# Substitutions in a minibinder against bacterial cytidylate kinase

The target is bacterial cytidylate kinase: MKRIITIGREFGAGGGELGRRLARELGIAYYDRDIILRTAKASAHLSPEQVRRWDERVPHEFGFTQSLFNFYDRPLSEELWNAQVKAIRELADKESCVIVGRNADYILREFDHCLRVFVHADRNWRLMHMRELMPDTPFDQLEADMDSADHARRNYCAKHTGQIYGDSRNYDLTLCTSKLGLDKALEILLCAARNL

The starting minibinder is: LDEQIESAVQRADNVTMEIVDFVADGNKDEDIAKSFLLQVAAISKEIDSLMAQTTSQAAKDALEEAKDLMKKEIFAPY

Co-folded model of the target and the binder:
């Protein structure tokens, strides 16, 4: 009985910590950026030759107008997306796991026994939580980083999935960690995941 | 201006791929990771300036996408 849990999240809402703790309590694999990218690279989707071809788009060779067409044809984002889609499906086919981020909720939306979770929290709670984790980062920089990370996640999601990132209709469960706290959020996650 | 835009997007994409390779190789070197943070911040500032200067929506979209891809990769752990 394979169980898959995907966790999307706002920056600083604690989704990564919840994912690690959930996987530990269930005794199943935990997959994050490091494992997903390593898997994508091992399957040869991002070969050195494919990377080199992206660098061969030299504007001077094609003139300005033609360079704009090649420039605006952005294969890097598409290549990264395709490699990660394959890696995430391979990992989810292999064993029960928790996957954090990478739009795994969308990628695995048709998988049986998949619980799609989104974790969010109030802005001030997320800033204070991240301040504790990154005490050497100036507060203004932390605020900018949070806004830019959330912005990037929304745009990436819209581009590749057509969905609104964090929209409750994309998920089976959404949790507000600023109201619940991480411990209570984990208890709710465990209840939902054990009954898959 | 247009040459600056093309250069900024290319440099952002190069940093994105360097981060991807760094992570995929299992590298944990904190000094290298800090260097990526500085590079992302510098290129992002340049992109914001260029976005404010151009009137081309296609150029703005390309700049924003390159910045977002860098930001998504550098901040993925959080």
């Amino acid at each position: 009985m394979k169980r898959i849990i995907t966790i999307g999240r706002e920056f600083g809402a604690g989704g990564g910590e919840l994912g690690r703790r959930l996987a530990r309590e269930l005794g199943i694999a935990y997959y994050d950026r490091d494992i997903i990218l390593r898997t994508a690279k091992a399957s040869a989707h991002l070969s050195p030759e494919q990377v080199r071809r992206w660098d061969e788009r030299v504007p001077h060779e094609f003139g300005f107008t033609q360079s704009l067409f090649n420039f605006y044809d952005r294969p890097l984002s598409e290549e990264l997306w395709n490699a990660q889609v394959k890696a995430i499906r391979e990992l989810a086919d292999k064993e029960s796991c928790v996957i954090v981020g990478r739009n795994a909720d969308y990628i695995l939306r048709e998988f049986d026994h998949c619980l799609r979770v989104f974790v969010h929290a109030d802005r001030n709670w997320r800033l204070m939580h991240m301040r504790e984790l990154m005490p050497d980062t100036p507060f203004d920089q932390l605020e900018a980083d949070m806004d830019s990370a959330d912005h990037a996640r929304r745009n990436y999601c819209a581009k590749h999935t057509g969905q609104i990132y964090g929209d409750s209709r994309n998920y089976d469960l959404t949790l507000c960690t600023s109201k619940l706290g991480l411990d209570k959020a984990l208890e709710i996650l465990l209840c939902a995941a054990r009954n898959l | 201006l247009d040459e600056q835009i093309e250069s900024a997007v290319q440099r952002a994409d190069n940093v994105t791929m360097e981060i991807v390779d760094f992570v995929a190789d299992g590298n944990k070197d904190e000094d290298i990771a800090k260097s990526f943070l500085l590079q992302v911040a510098a290129i992002s500032k340049e992109i914001d300036s260029l976005m404010a200067q151009t009137t081309s929506q296609a150029a703005k979209d390309a700049l924003e996408e390159a910045k977002d891809l860098m930001k998504k990769e550098i901040f993925a752990p959080y």

All structures and binding effects here are predicted by a model, and none is an experimental measurement.

## Trial 1: D68K

What happens when D68K reverses a charge on the binder's helix 3?

Prediction: The variant underperforms the starting design in silico by a wide margin. Binder D68 rests against target A152 and hydrogen-bonds to N155. With lysine, the model cannot place the binder reliably, so its new contacts are unknown. A short hydrogen-bond acceptor probably suits this spot better than a long, positive side chain. The starting design remains the reference, the best design so far.

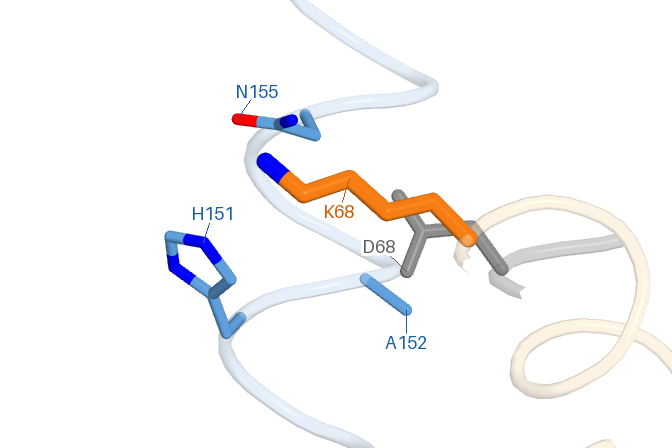
D68K beside target H151, A152 and N155, with the old side chain in gray, the new one in orange and target residues in blue. These views use one predicted model apiece and draw its polar contacts as dashes; the text goes by what most predictions agree on, which may be fewer bonds.

## Trial 2: K72L

How does the binder fare when K72L exchanges a charge for a hydrophobic side chain on helix 3?

Prediction: K72L is favored by the calculation. The lysine lies against target Y156 but sits near the equally positive R102. Leucine keeps the Y156 contact and adds target A152 and R153. The gain plausibly comes from relieving repulsion while improving nonpolar packing. This variant becomes the reference.

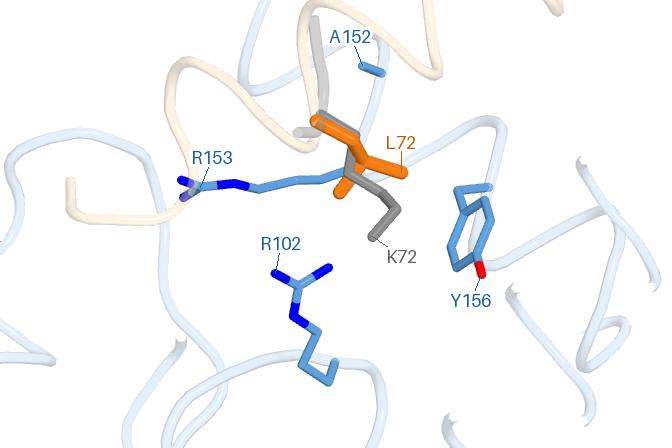
K72L with target R102, A152, R153 and Y156.

## Trial 3: E73W

What does a large aromatic ring do at the next position, in E73W?

Prediction: This substitution is predicted to be harmful. Binder E73 forms a salt bridge with target R102 and a backbone hydrogen bond to R33. Tryptophan keeps the hydrogen bond, loses the bridge and presses against target R33, L37, L80 and Q84, while binder L72 gains a backbone hydrogen bond to R102. Added contact does not guarantee a better design: the ring's bulk may fit poorly in this partly polar site. E73 stays.

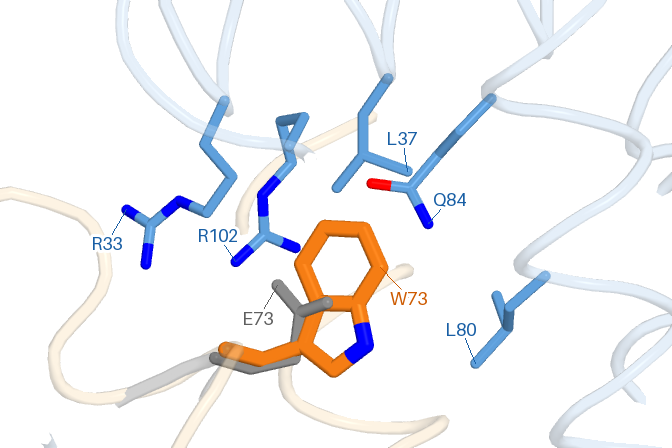
E73W among target R33, L37, L80, Q84 and R102.

## Trial 4: D13M

On helix 1, how does methionine compare with aspartate in D13M?

Prediction: D13M is strongly disfavored by the calculation. Both side chains touch target L76, but only aspartate forms a salt bridge with R74. The binder also shifts: its E6, M17 and A24 lose contact with target F71, L76 and L37 respectively, while its V9 meets target L68 and its Y78 meets target L133. The bridge may hold helix 1 in register, and the reference keeps it.

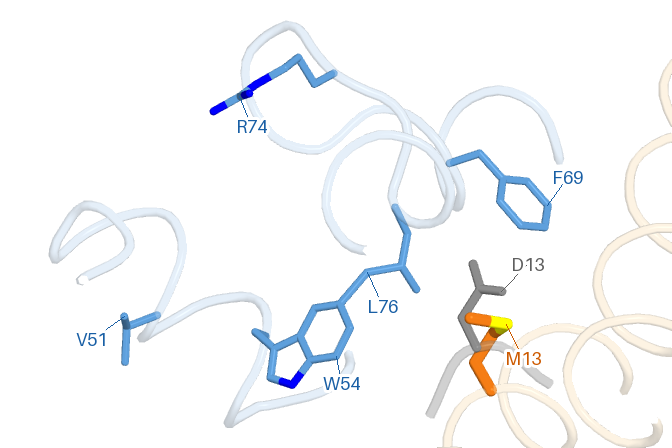
D13M near target V51, W54, F69, R74 and L76.

## Trial 5: A62L

What follows when A62L enlarges a small side chain on helix 3?

Prediction: The change is predicted to be tolerated, with no clear gain. Alanine contacts target Y72, whereas leucine reaches target L68, F71 and R74. Binder D2 and A24 pick up target F64 and K41 respectively, but binder V9 loses F71. There seems to be room for leucine, though the contacts do not explain why the extra packing earns nothing. The reference is unchanged.

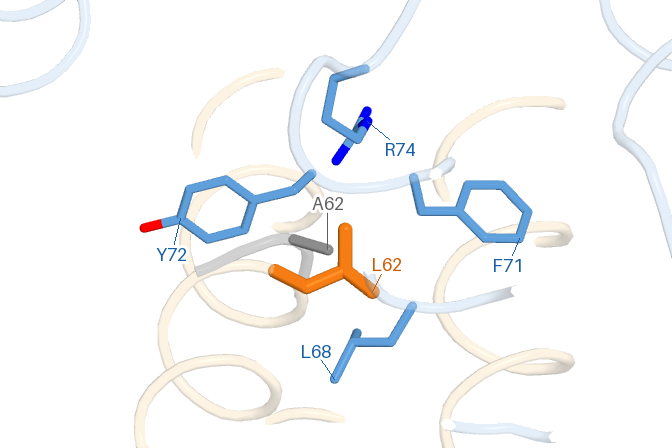
A62L alongside target L68, F71, Y72 and R74.

## Trial 6: Q10M

Q10M swaps a polar side chain on helix 1 for a nonpolar one of similar length. What is the effect?

Prediction: It is predicted to be severely damaging. Binder Q10 only grazes target D55, yet with methionine the model finds no dependable arrangement of the complex. So faint a contact does not explain so large a loss. Q10 is retained.

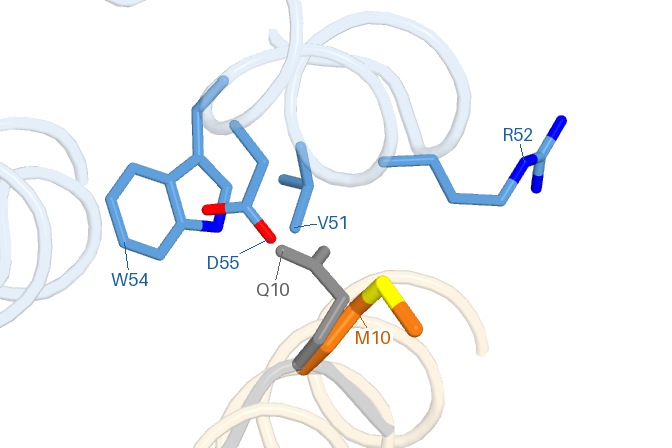
Q10M overlaid on the reference pose, near target V51, R52, W54 and D55.

## Trial 7: V23F

Further along helix 1, how is the bulkier side chain of V23F received?

Prediction: The variant performs about as well as the reference in silico. Valine lies against target R33, D34 and L37, and phenylalanine keeps R33 and D34 but gives up L37. The site appears to accommodate a ring without rewarding it, and V23 stays.

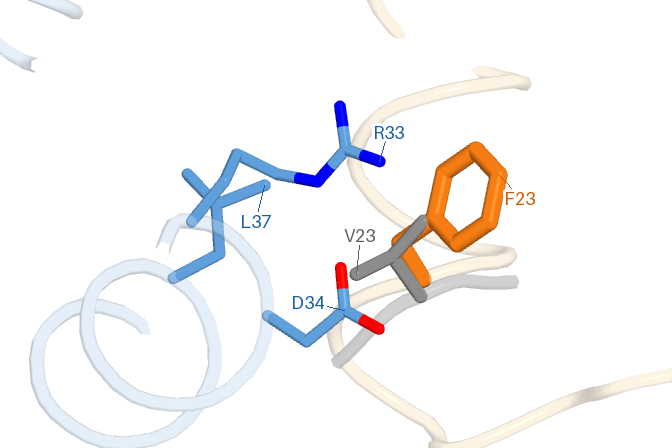
V23F next to target R33, D34 and L37.

## Trial 8: V9Q

What if V9Q makes a helix 1 side chain longer and polar?

Prediction: The calculation heavily disfavors V9Q. Binder V9 nestles against target F71 and R74, and the glutamine variant yields no trustworthy model of the complex. A compact nonpolar group likely suits the F71 ring better than an amide that needs hydrogen-bond partners. The reference keeps valine.

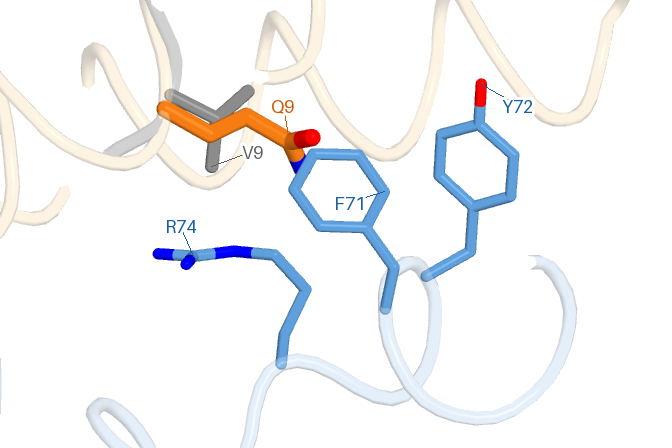
V9Q superimposed on the reference pose, with target F71, Y72 and R74.

## Trial 9: F75L

At the end of helix 3, F75L trades one hydrophobic side chain for another. How do they compare?

Prediction: Leucine greatly underperforms phenylalanine in silico. Binder F75 fits against target F11, D145 and A149 and makes a backbone hydrogen bond to R153. With leucine, the binder's placement becomes uncertain. Hydrophobicity alone seems insufficient, and the ring's size and flat face may be what suit target F11. F75 remains.

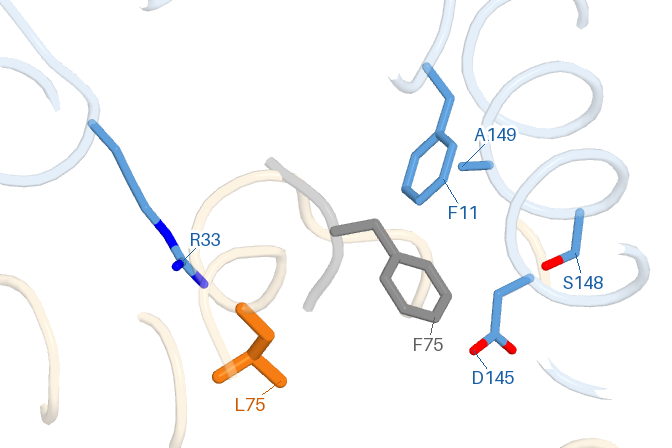
F75L laid onto the reference pose, among target F11, R33, D145, S148 and A149.

## Trial 10: K71Y

What comes of K71Y, which replaces a flexible, charged side chain on helix 3 with an aromatic one?

Prediction: K71Y is predicted to be advantageous. Lysine contacts target S148, while tyrosine spans both S148 and D145. Binder E64 gains packing with target H151, binder D68 a hydrogen bond to that histidine, and binder L72 a backbone hydrogen bond to target R102. In exchange, binder V9 and Y78 lose contact with target F71 and M134 respectively, and binder E65 loses a hydrogen bond to target S77. The broad ring may seat helix 3 better on this stretch of the target. The reference now carries K71Y/K72L.

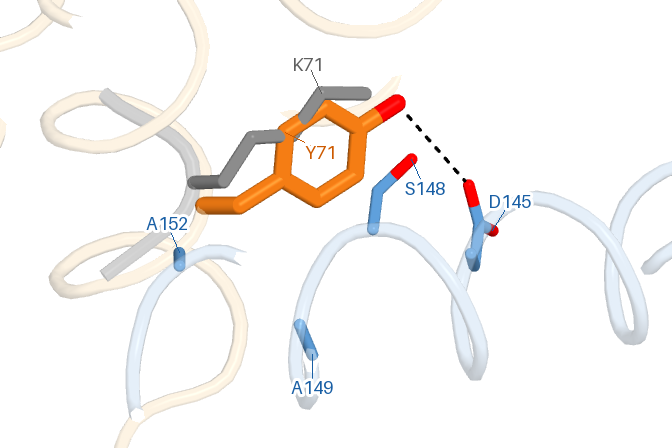
K71Y with target D145, S148, A149 and A152.

## Trial 11: E73Q

E73Q removes a charge from helix 3 while keeping the side chain's shape. What is the result?

Prediction: The substitution is predicted to be harmless, though no improvement. In this reference, binder E73 forms salt bridges with target R33 and R102. Glutamine loses them but keeps the backbone hydrogen bond to R33, while binder Y71 gains contact with target A149 and binder P77 with R33. The charge therefore looks dispensable, which suggests that size or shape was tryptophan's difficulty, although that trial used an earlier reference. E73Q is not carried forward.

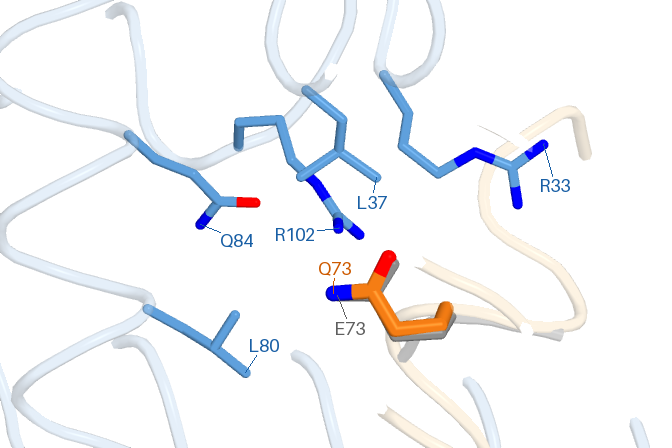
E73Q among target R33, L37, L80, Q84 and R102.

## Trial 12: A59S

What does an added hydroxyl do early in helix 3, in A59S?

Prediction: The calculation neither favors nor disfavors it. Alanine sits against target F71, whereas serine only brushes target Y72. Binder V9 regains F71 and binder A62 adds a backbone hydrogen bond to target R74, perhaps offsetting the loss. The reference stands.

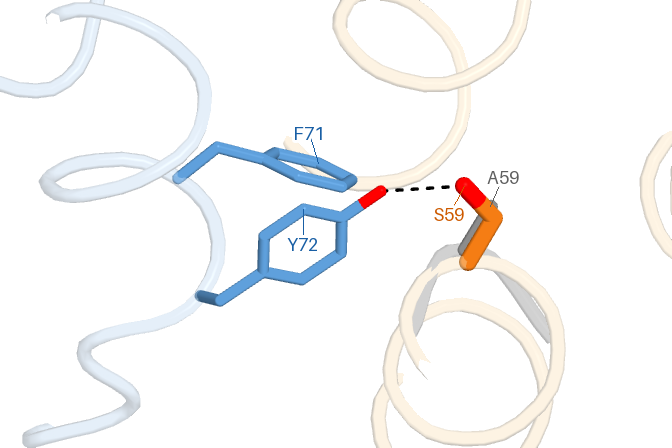
A59S beside target F71 and Y72.

## Trial 13: A59I

And what does a branched hydrophobic side chain do there, in A59I?

Prediction: A59I roughly matches the reference in silico. Despite its size, isoleucine makes only glancing contact with target F71, and binder E65 loses its packing against target R74. Together with serine, this suggests that alanine's contact with F71 contributes little. A59 stays.

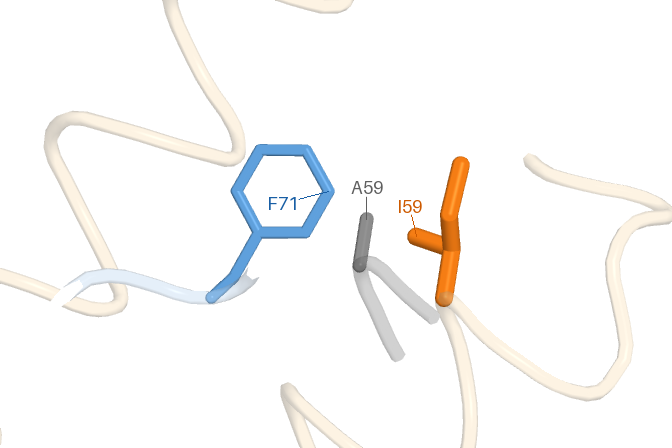
A59I beside target F71.

## Trial 14: D2E

How does the design respond when D2E lengthens an acidic side chain at the start of helix 1?

Prediction: D2E is predicted to be tolerated, without benefit. Aspartate has no persistent partner on the target, and glutamate just skims target Y72. Binder M17 also gains contact with target W54. The position is probably too peripheral for this small change to matter, and it is not kept.

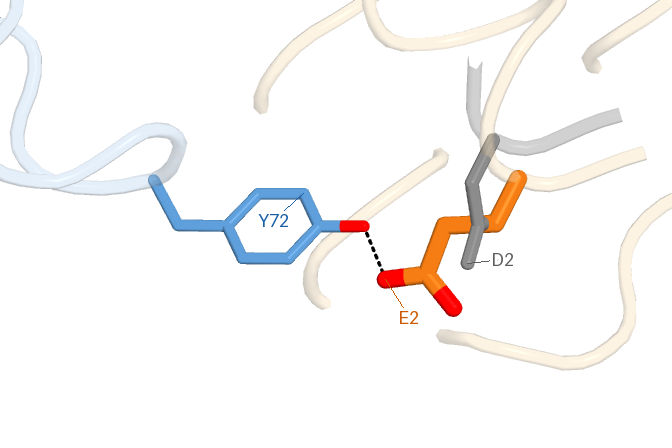
D2E near target Y72.

## Trial 15: A76D

What happens when A76D puts a negative charge in the binder's C-terminal loop?

Prediction: The variant comes out about level with the reference in silico. Aspartate preserves alanine's backbone hydrogen bond to target R9 and its contact with R33, and adds salt bridges to R9 and R102. Binder P77 also meets R33. However, binder E73 loses its bridge to R33, binder L72 its backbone hydrogen bond to R102, and binder E65 its packing against target R74. Gains and losses may cancel, and A76 is retained.

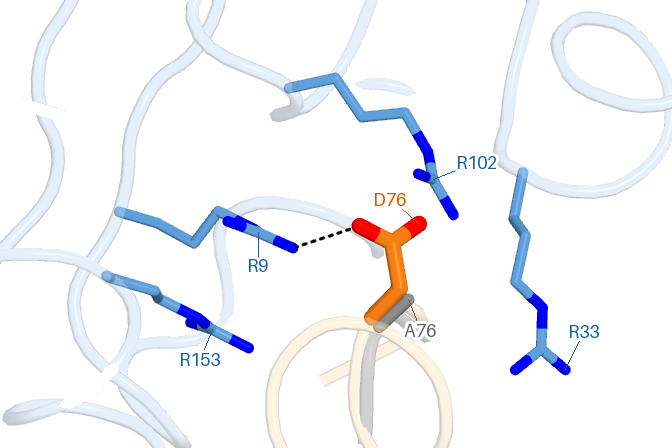
A76D with target R9, R33, R102 and R153.

## Trial 16: D25L

At the end of helix 1, what is the effect of trading an acid for leucine in D25L?

Prediction: D25L is predicted to be harmless but no help. Aspartate forms a salt bridge with target K41, which leucine scarcely reaches. This bridge appears expendable, perhaps because water competes for the charges at the edge of the interface. The reference does not change.

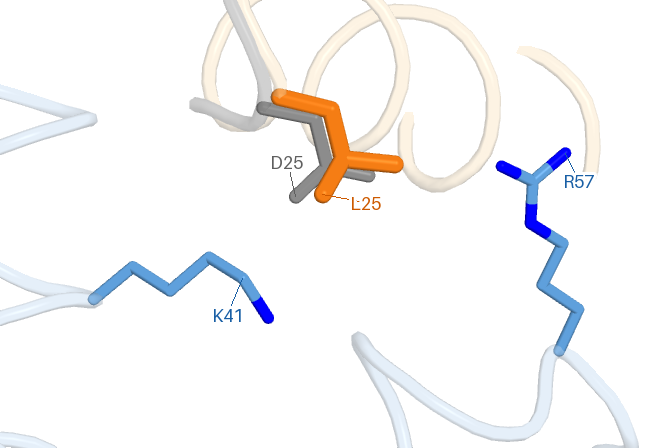
D25L near target K41 and R57.

## Trial 17: M17E

What if M17E introduces a charge midway along helix 1?

Prediction: The calculation shows no clear preference. Methionine touches target V51 and L76, and glutamate keeps only L76. Its methylene groups may supply enough of the nonpolar contact. M17 stays.

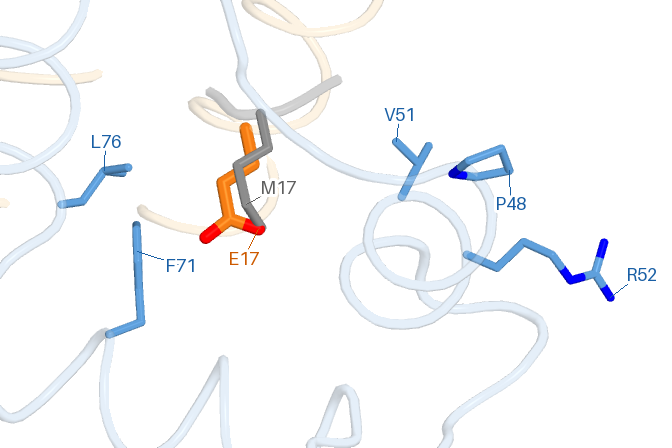
M17E among target P48, V51, R52, F71 and L76.

## What this target wants from a binder

The best design overall carries K71Y/K72L and far outperforms the start in silico, with a confidently predicted interface. Its sequence is: LDEQIESAVQRADNVTMEIVDFVADGNKDEDIAKSFLLQVAAISKEIDSLMAQTTSQAAKDALEEAKDLMYLEIFAPY

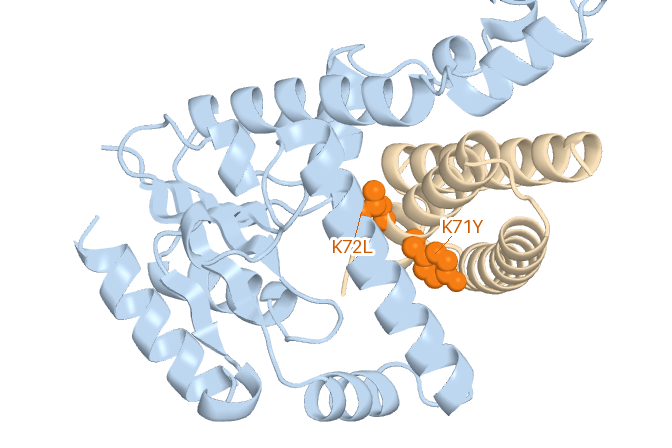
The whole final complex, with the target in pale blue, the binder in pale orange and the K71Y/K72L side chains as orange spheres.

On binder helix 3, the predictions favor tyrosine at 71 against target D145 and S148, and leucine at 72 against target A152, R153 and Y156, with no positive charge there to confront R102. They also favor keeping the short acid D68 for target H151 and N155, and the aromatic F75 beside target F11.

On binder helix 1, they favor D13 paired with target R74, a compact nonpolar V9, and Q10, which touches target W54 in the final model although its importance remains unexplained. Binder L69 and Y78 also sit in the modelled interface, but no trial tests them.

Binder positions 2, 17, 23, 25, 59, 62 and 76 accept the substitutions tried without predicted gain, and 73 accepts glutamine. The predictions argue against tryptophan at 73, charge reversal at 68, loss of the ring at 75, glutamine at 9, and methionine at 10 or 13.